# Editing a nanobody against a Spirochaetota HPr domain-containing protein

The target is an HPr domain-containing protein from Spirochaetota, possibly just one domain of it.

Target sequence: MVKGTARVTNTKGIHARPSAEIALFAKSVKSTIVLNYDGKTSNPINVLQTIVLEMFEGSEIEIVVTGEDEVEVLEKMKMLISKKYDFA

Starting nanobody, numbered sequentially along the chain: QVQLQESGGGLVQSGGSLRLSCAASRNNFKLRYMGWYRQAPGNQRELVASITLRRRTNYVDSVKGRFTISRDIAENTVYLQMNSLNPEDTAVYYCKGHHYFLFDPEEYWGKGTQVTVSS

The predicted pose of the binder on its target:
């Protein structure tokens, strides 16, 4: 099990489009992923569960990964949470 | 369409305080995210503070302990209490709100209010 944090930088937060991209990645890995924010949790495979976490711009998200590929998955999840999806 | 209207900007001495207000035009349409952004000349607009419908708050590090965001959900209004102001806080302050759950959520912006902090 590994833990890390990432800050949301996307101006519109982790809304439905980013959540779907994250879910595609989460479905592709062997590790179990848990996102924690403000006392709520999400399995990122579940797009709706991720959306209702309300990860708006500036949110700092705890990522917990457990599995044989946990180190690589943690680093990718940090990048996906901090990615800019919306440009204006 | 939702309209956002800011008030409370002005000129203040260093160390002073200001309180910004931003009201949304439709009380029966609650924005799930409301936030304050600022833009100084020559800079990009940056997040200052934000608050959700559940009253979760986030702050940029440079304002933590000095600024407090709050909201009146019934009046669909957000406030920014700015204490211990310094000249680096000088900027146009914009209110932003958006609804959530869309693949491309629409953002609503105010016109901005000038905050000038003199030494």
């Amino acid at each position: 099990m590994v833990k890390g944090t990432a800050r949301v930088t996307n101006t519109k937060g982790i809304h439905a489009r980013p959540s779907a991209e994250i879910a595609l990645f989460a479905k592709s890995v062997k590790s179990t992923i848990v996102l924690n924010y403000d006392g709520k949790t999400s399995n990122p495979i579940n797009v709706l569960q991720t959306i209702v976490l309300e990860m708006f711009e500036g949110s700092e998200i705890e990522i917990v990964v457990t599995g044989e590929d946990e180190v690589e998955v943690l680093e990718k999840m940090k990048m996906l949470i901090s990615k800019k999806y919306d440009f204006a | 369409q939702v309209q956002l209207q800011e008030s409370g900007g002005g000129l203040v001495q260093s160390g002073g305080s200001l309180r910004l207000s931003c009201a949304a035009s439709r009380n029966n349409f609650k924005l799930r995210y409301m936030g304050w952004y600022r833009q100084a000349p020559g800079n990009q607009r940056e997040l200052v503070a934000s608050i959700t419908l559940r009253r979760r708050t986030n702050y940029v590090d440079s304002v933590k302990g000095r600024f407090t965001i709050s909201r009146d959900i019934a009046e669909n209004t957000v406030y920014l209490q700015m204490n211990s102001l310094n000249p680096e806080d000088t900027a146009v302050y914009y209110c932003k709100g958006h609804h959530y759950f869309l693949f491309d959520p629409e953002e609503y912006w105010g016109k901005g209010t000038q905050v000038t902090v003199s030494s």

All structures and binding changes here are computed predictions, not measurements.

## H98V

H98V is expected to leave binding as is. In the binder's CDR3, H98 packs on the target's K12 and F56. The smaller, nonpolar valine keeps only the F56 contact. Nearby, binder Y100 lets go of target I14 and E54, while binder F103 picks up target I51. The imidazole ring seems dispensable, but the starting design remains the incumbent.

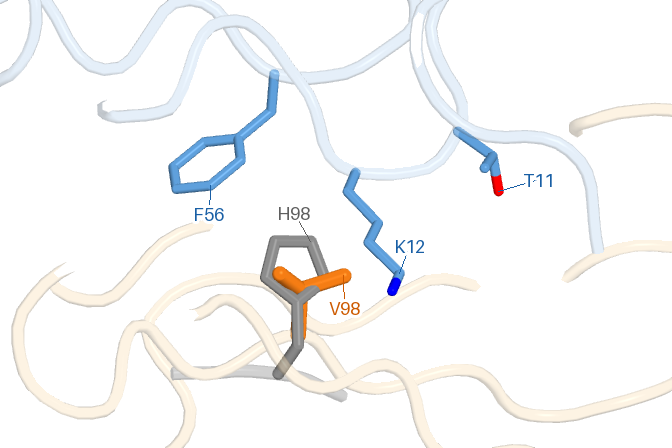
H98V with target T11, K12 and F56, showing the old side chain in gray, the new one in orange and target residues in blue. Only one of the repeated predictions is pictured each time, with dashes for its possible hydrogen bonds; some don't hold up in repeat predictions, and the text doesn't count them.

## N58H/Y100W/F103L

The N58H/Y100W/F103L variant's predicted affinity probably stays level with the incumbent's. In CDR2, H58 trades the asparagine's hydrogen bond to target Y37 for one to the backbone of target G58.

In CDR3, the larger W100 reaches target G13 and M55, leaves H15, and moves its hydrogen bond from the backbone of I14 to that of I51. L103 keeps a backbone hydrogen bond to target H15 and packs on A16, but loses the phenylalanine's contact with R17. Gains and losses may cancel, and none of these edits is kept.

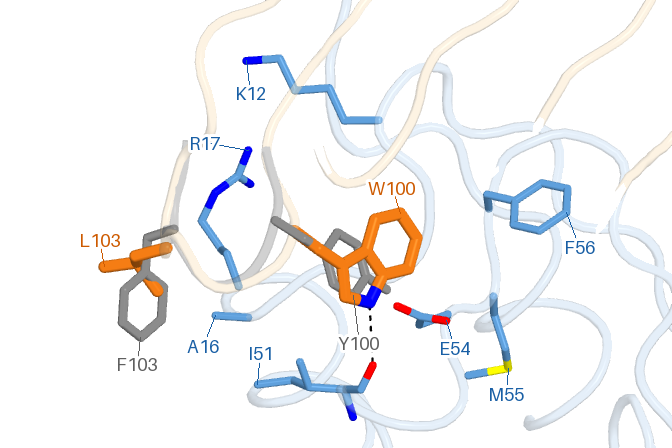
Y100W and F103L with target K12, A16, R17, I51, E54, M55 and F56.

## P105K

Taken on its own, P105K appears to disfavor binding in the model. CDR3's P105 packs on target K12 and H15 and hydrogen-bonds to K12 through its backbone. The variant has no reliable predicted pose, so its contacts are unknown. A long, positive side chain next to the target's own lysine is a plausible problem. Proline stays.

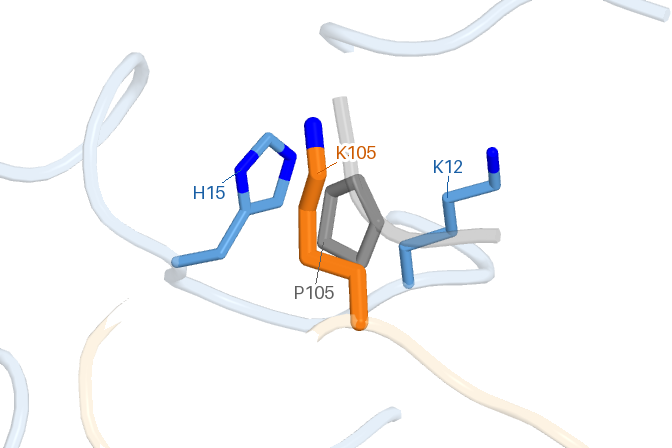
P105K with target K12 and H15.

## H98V/Y100W/F103L

H98V/Y100W/F103L is expected to improve binding, and it becomes the incumbent. V98 now packs on both target K12 and F56, as histidine does. W100 lies across target G13, I14, H15, I51 and F56 and hydrogen-bonds to the backbone of K12. An indole suits such a site, offering a broad nonpolar face plus a hydrogen-bond donor.

There are losses too. L103 only grazes target A16, binder L47 leaves target E57, binder F101 leaves target I51, and binder D104 loses its salt bridge to target K12. These edits have all appeared in level variants, so the predicted gain may depend on combining them, or on leaving binder N58 alone. No single edit can take the credit.

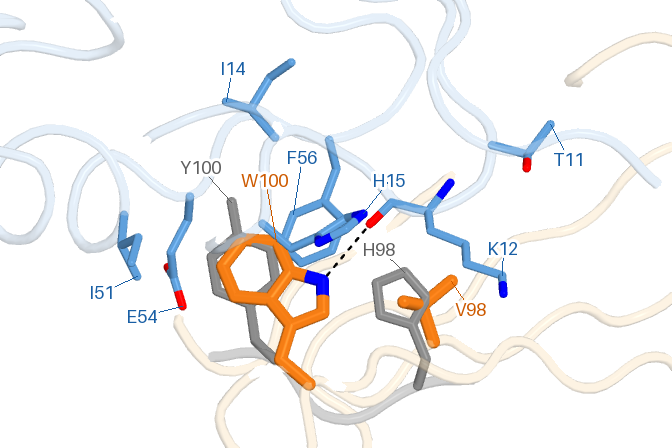
Y100W and H98V with target T11, K12, I14, H15, I51, E54 and F56.

## R32H/W100F/E107R

The R32H/W100F/E107R variant's predicted affinity probably sinks far below the incumbent's. In the incumbent, CDR1's R32 forms a salt bridge with target E54 and packs on F56, while CDR3's E107 hydrogen-bonds to target T11 and packs on K12.

No dependable pose emerges, but each edit has a possible cost. Histidine is shorter than arginine and mostly neutral, phenylalanine lacks W100's donor, and R107 brings positive charge toward target K12. All three are dropped.

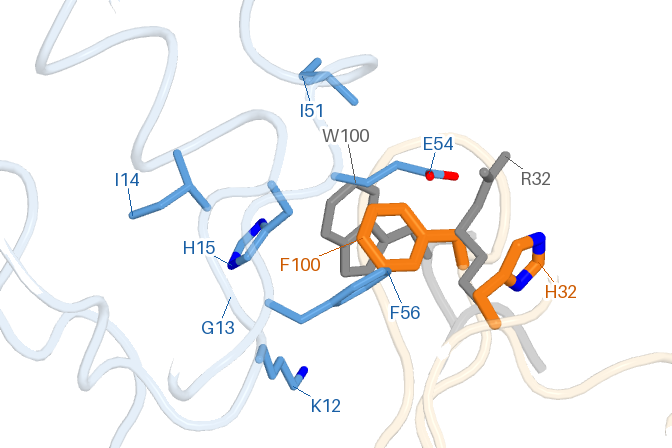
W100F and R32H with target K12, G13, I14, H15, I51, E54 and F56.

## R56L/W100F/E107Q

Taken together, R56L/W100F/E107Q appears to disfavor binding in the model. CDR2's R56 makes a salt bridge with target D38 and a hydrogen bond to the backbone of target L53, although it sits near the like charge of K40. Leucine can make neither bond, and glutamine at binder 107 removes a negative charge beside target K12.

The pose is again uncertain. W100F is shared with the previous variant, which makes it a suspect without isolating it. The incumbent stands.

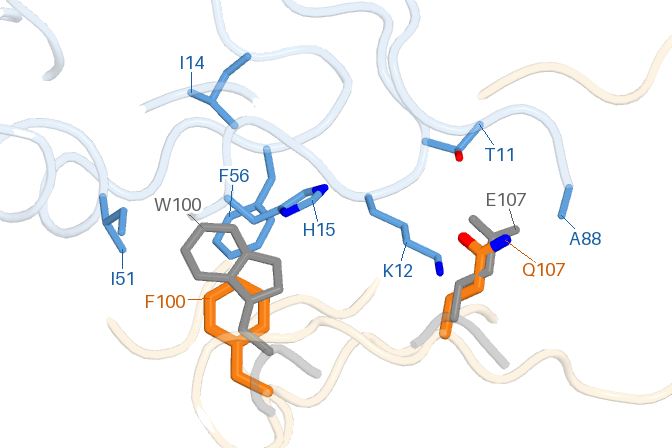
W100F and E107Q with target T11, K12, I14, H15, I51, F56 and A88.

## Y33D

Y33D is expected to weaken binding sharply. CDR1's Y33 packs on target F56, a ring also contacted by binder R32, V98 and W100. The variant cannot be placed with confidence. Aspartate probably fails because it replaces aromatic packing with a short, charged group that is costly to bury, in a region where the target already carries acidic E57. Tyrosine stays.

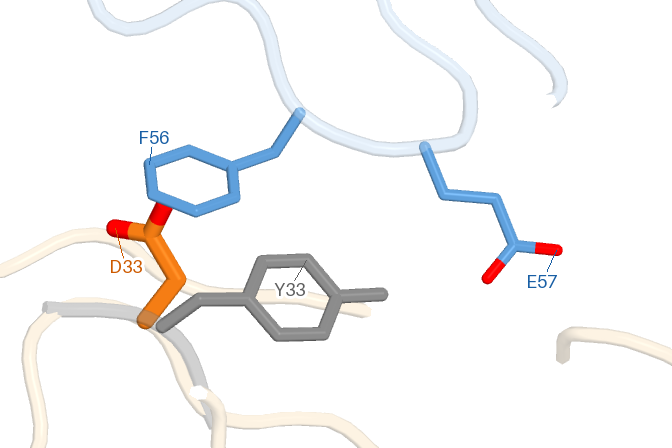
Y33D, laid onto the earlier design's pose, with target F56 and E57.

## P105A

The P105A variant's predicted affinity probably rises far above the incumbent's, and it takes over. A105 makes the same contacts as proline, packing on target K12 and H15 with a backbone hydrogen bond to K12, so the contacts do not explain the gain.

Perhaps removing proline's ring lets CDR3 settle more comfortably. Since lysine also removes the ring and fares worse, the replacement probably needs to be small or uncharged as well.

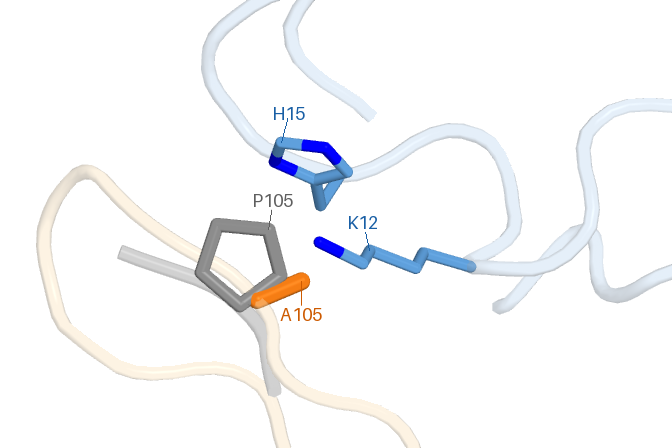
P105A with target K12 and H15.

## K96R/V98A/L103F

As a set, K96R/V98A/L103F appears to strongly disfavor binding in the model. In the incumbent's CDR3, K96 hydrogen-bonds to the backbone of target T11 and forms a salt bridge with E57. V98 packs on target K12 and F56, and L103's backbone hydrogen-bonds to target R17.

With no trustworthy pose, the cause is open. Arginine keeps the charge but changes its geometry, alanine may leave a gap, and phenylalanine restores bulk that the edited loop may no longer accommodate. None is carried forward.

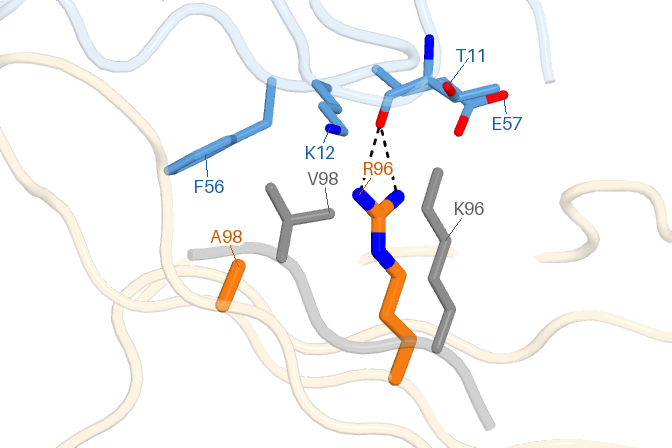
K96R and V98A with target T11, K12, F56 and E57.

## R54G/T57I/L102G

R54G/T57I/L102G is expected to improve binding, and it becomes the incumbent. CDR2's R54 sits near target K40, a like charge. Glycine removes that pairing and hydrogen-bonds through its backbone to target E54. Binder T52 gains a hydrogen bond and packing with the same glutamate, and binder R32 now packs on it too. Meanwhile, binder framework Y37 loses target E57, and binder R56 stops packing on target D38.

Binder 57 has no steady target contact with either side chain, and binder 102 only brushes target A16 before and after. Less repulsion and a closer fit around target E54 offer the likeliest explanation, though R54G is not tested alone.

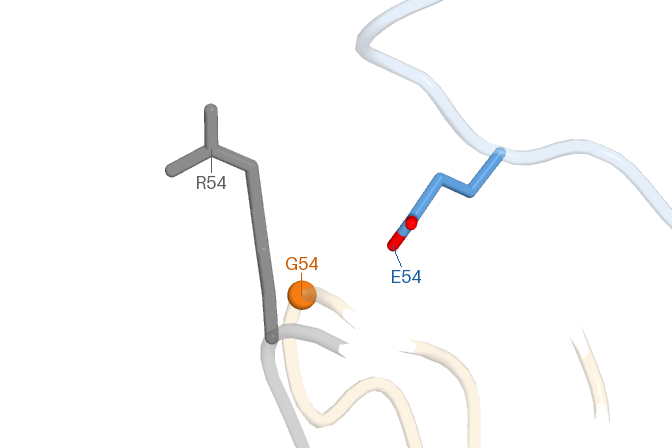
R54G, with the old binder laid onto the new pose, beside target E54.

## R56M/V98Y/W100Y

The R56M/V98Y/W100Y variant's predicted affinity probably falls far below the incumbent's. Binder R56 by now forms salt bridges with target D38 and E54, hydrogen-bonds to the backbones of V52 and L53, and packs on target Y37, K40 and L53. Methionine could mimic some packing but not that polar network.

In CDR3, Y98 may crowd target K12 and F56, while Y100 gives up the broader indole. These remain guesses because no convincing pose is found. The incumbent is unchanged.

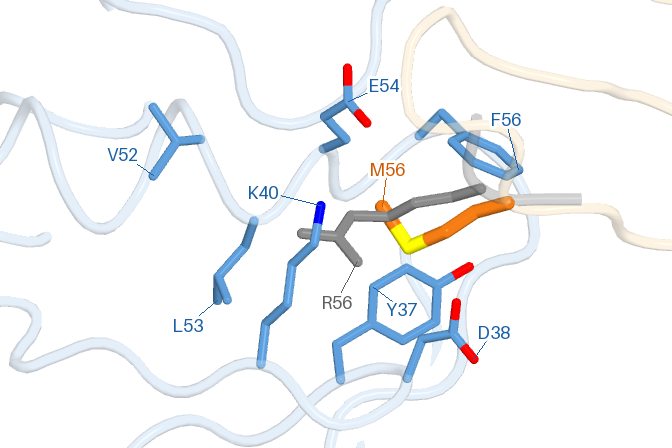
R56M with target Y37, D38, K40, V52, L53, E54 and F56.

## R32K

Taken on its own, R32K appears to be binding-neutral in the model. Lysine reproduces arginine's salt bridge with target E54 and its packing on E54 and F56, and binder Y37 regains its hydrogen bond to target E57. A long side chain with a positive tip seems sufficient here. With no clear gain, R32 stays.

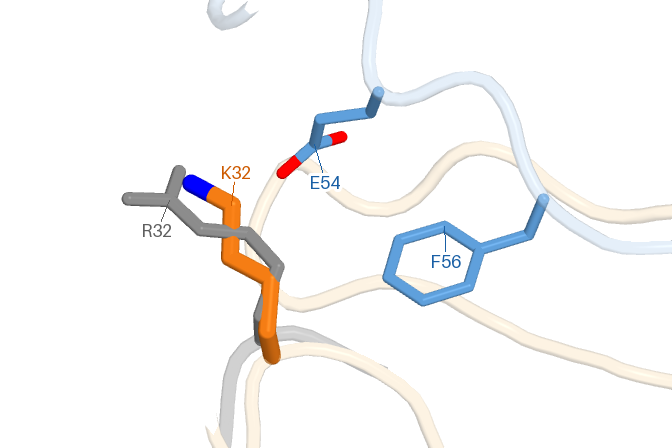
R32K with target E54 and F56.

## F29I/N58Y/V98F

F29I/N58Y/V98F is expected to weaken binding greatly, and it is discarded. CDR1's F29 has no steady target contact, though it could support the loop's shape. N58Y replaces a compact hydrogen-bond partner of target Y37 with a bulky ring. V98F puts another ring where valine fits against target K12 and F56.

The pose is unresolved. Both variants with a large aromatic at binder 98 do badly, which suggests limited room, but both carry other edits.

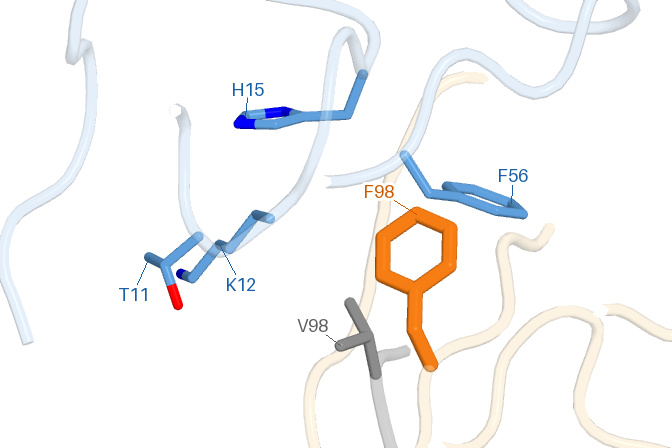
V98F with target T11, K12, H15 and F56.

## N58H/V98I/E107D

The N58H/V98I/E107D variant's predicted affinity probably matches the incumbent's. I98 preserves valine's packing on target K12 and F56. H58 loses the hydrogen bond to target Y37 and just skims G58, while the shorter D107 still packs on target K12 but loses the bond to T11.

Binder K96 also loses its salt bridge to target E57, and binder R56 sits near the like charge of target K40. The lost bonds seem dispensable in this combination, but the edits bring no advantage and are not kept.

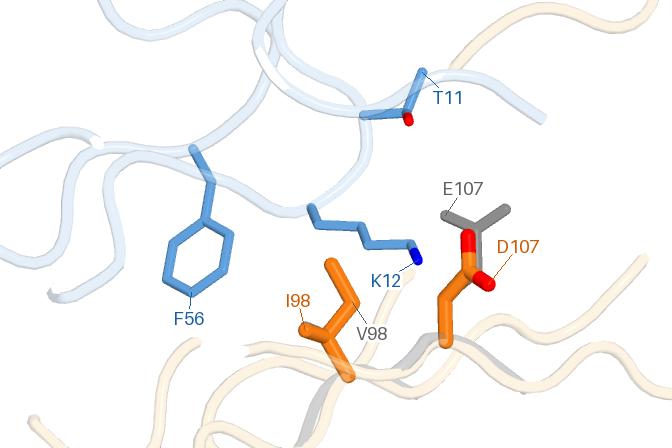
V98I and E107D with target T11, K12 and F56.

## R32F

By itself, R32F appears to disfavor binding in the model. Phenylalanine cannot form the salt bridge with target E54 and makes only glancing contact with E54 and F56. Binder R56 also loses its packing on target L53 and lies near K40's positive charge. Binder Y37 regains its bond to target E57, apparently without compensating. Alongside R32K, this suggests that binder 32 needs positive charge and flexible reach. R32 stays.

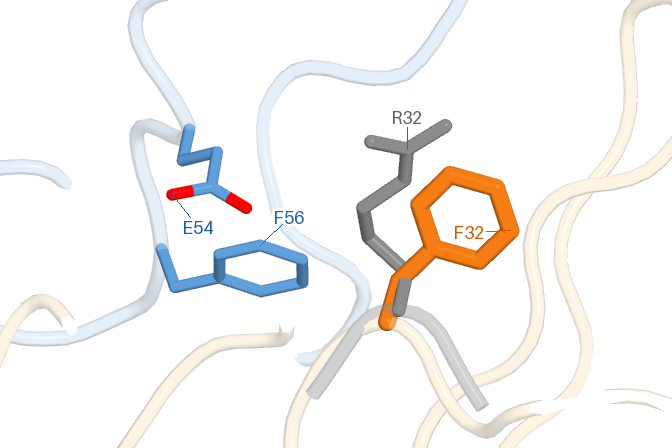
R32F with target E54 and F56.

## L53P/G54A/L103V

L53P/G54A/L103V is expected to weaken binding severely, and it is not kept. In CDR3, V103 retains all of leucine's contacts, with packing on target A16 and R17 and backbone hydrogen bonds to H15 and R17.

The visible losses center on target E54. In CDR2, P53 makes only marginal contact with it, like the leucine it replaces, but A54 loses glycine's backbone hydrogen bond. Binder R32 loses its salt bridge and packing there as well. Binder R56 shifts its packing from target L53 to D38 and sits near K40, while binder Y37 regains its bond to target E57. Proline and alanine both restrict the backbone, so either may distort CDR2.

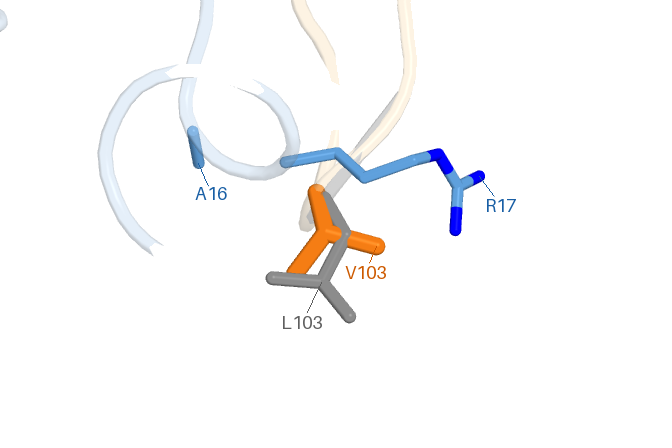
L103V with target A16 and R17.

## The final design

The best design carries R54G/T57I/H98V/Y100W/L102G/F103L/P105A. It is predicted to bind far better than the starting nanobody, with a confidently modelled interface.

Final sequence: QVQLQESGGGLVQSGGSLRLSCAASRNNFKLRYMGWYRQAPGNQRELVASITLGRRINYVDSVKGRFTISRDIAENTVYLQMNSLNPEDTAVYYCKGVHWFGLDAEEYWGKGTQVTVSS

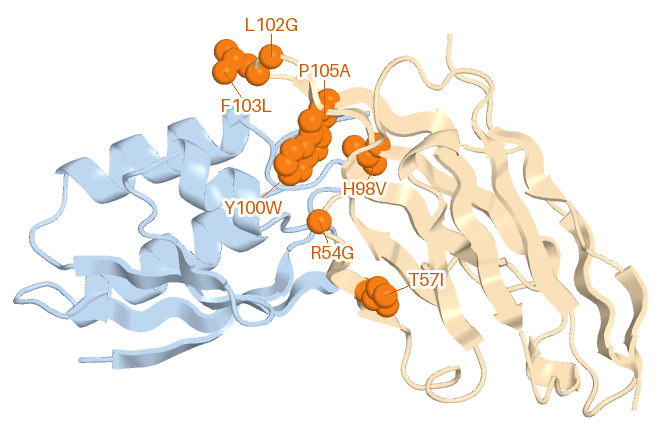
The final complex, with the target pale blue, the binder pale orange and side chains that differ from the start as orange spheres.

## What this target wants

Along the target's T11 to R17 stretch and neighboring I51 and F56, the predictions favor a broad tryptophan at binder 100, a medium aliphatic such as valine or isoleucine at 98, and a small alanine at 105. Binder Y33 supplies aromatic packing on target F56. The backbones of binder 103 and 105 add hydrogen bonds, and binder K96, D104 and E107 provide polar contacts whose individual value is untested.

Around target D38 and E54, the predictions favor well-placed positive charge, with arginine or lysine at binder 32 and arginine at 56. They also favor glycine at binder 54, where arginine sits near target K40 and glycine's backbone joins binder T52 in holding target E54.

The clearest things to avoid, each predicted to weaken binding alone, are aspartate at binder 33, phenylalanine at 32 and lysine at 105. Combined edits give weaker warnings against large rings at binder 98, smaller rings at 100, nonpolar replacements at 56, and a stiffer backbone at 53 and 54.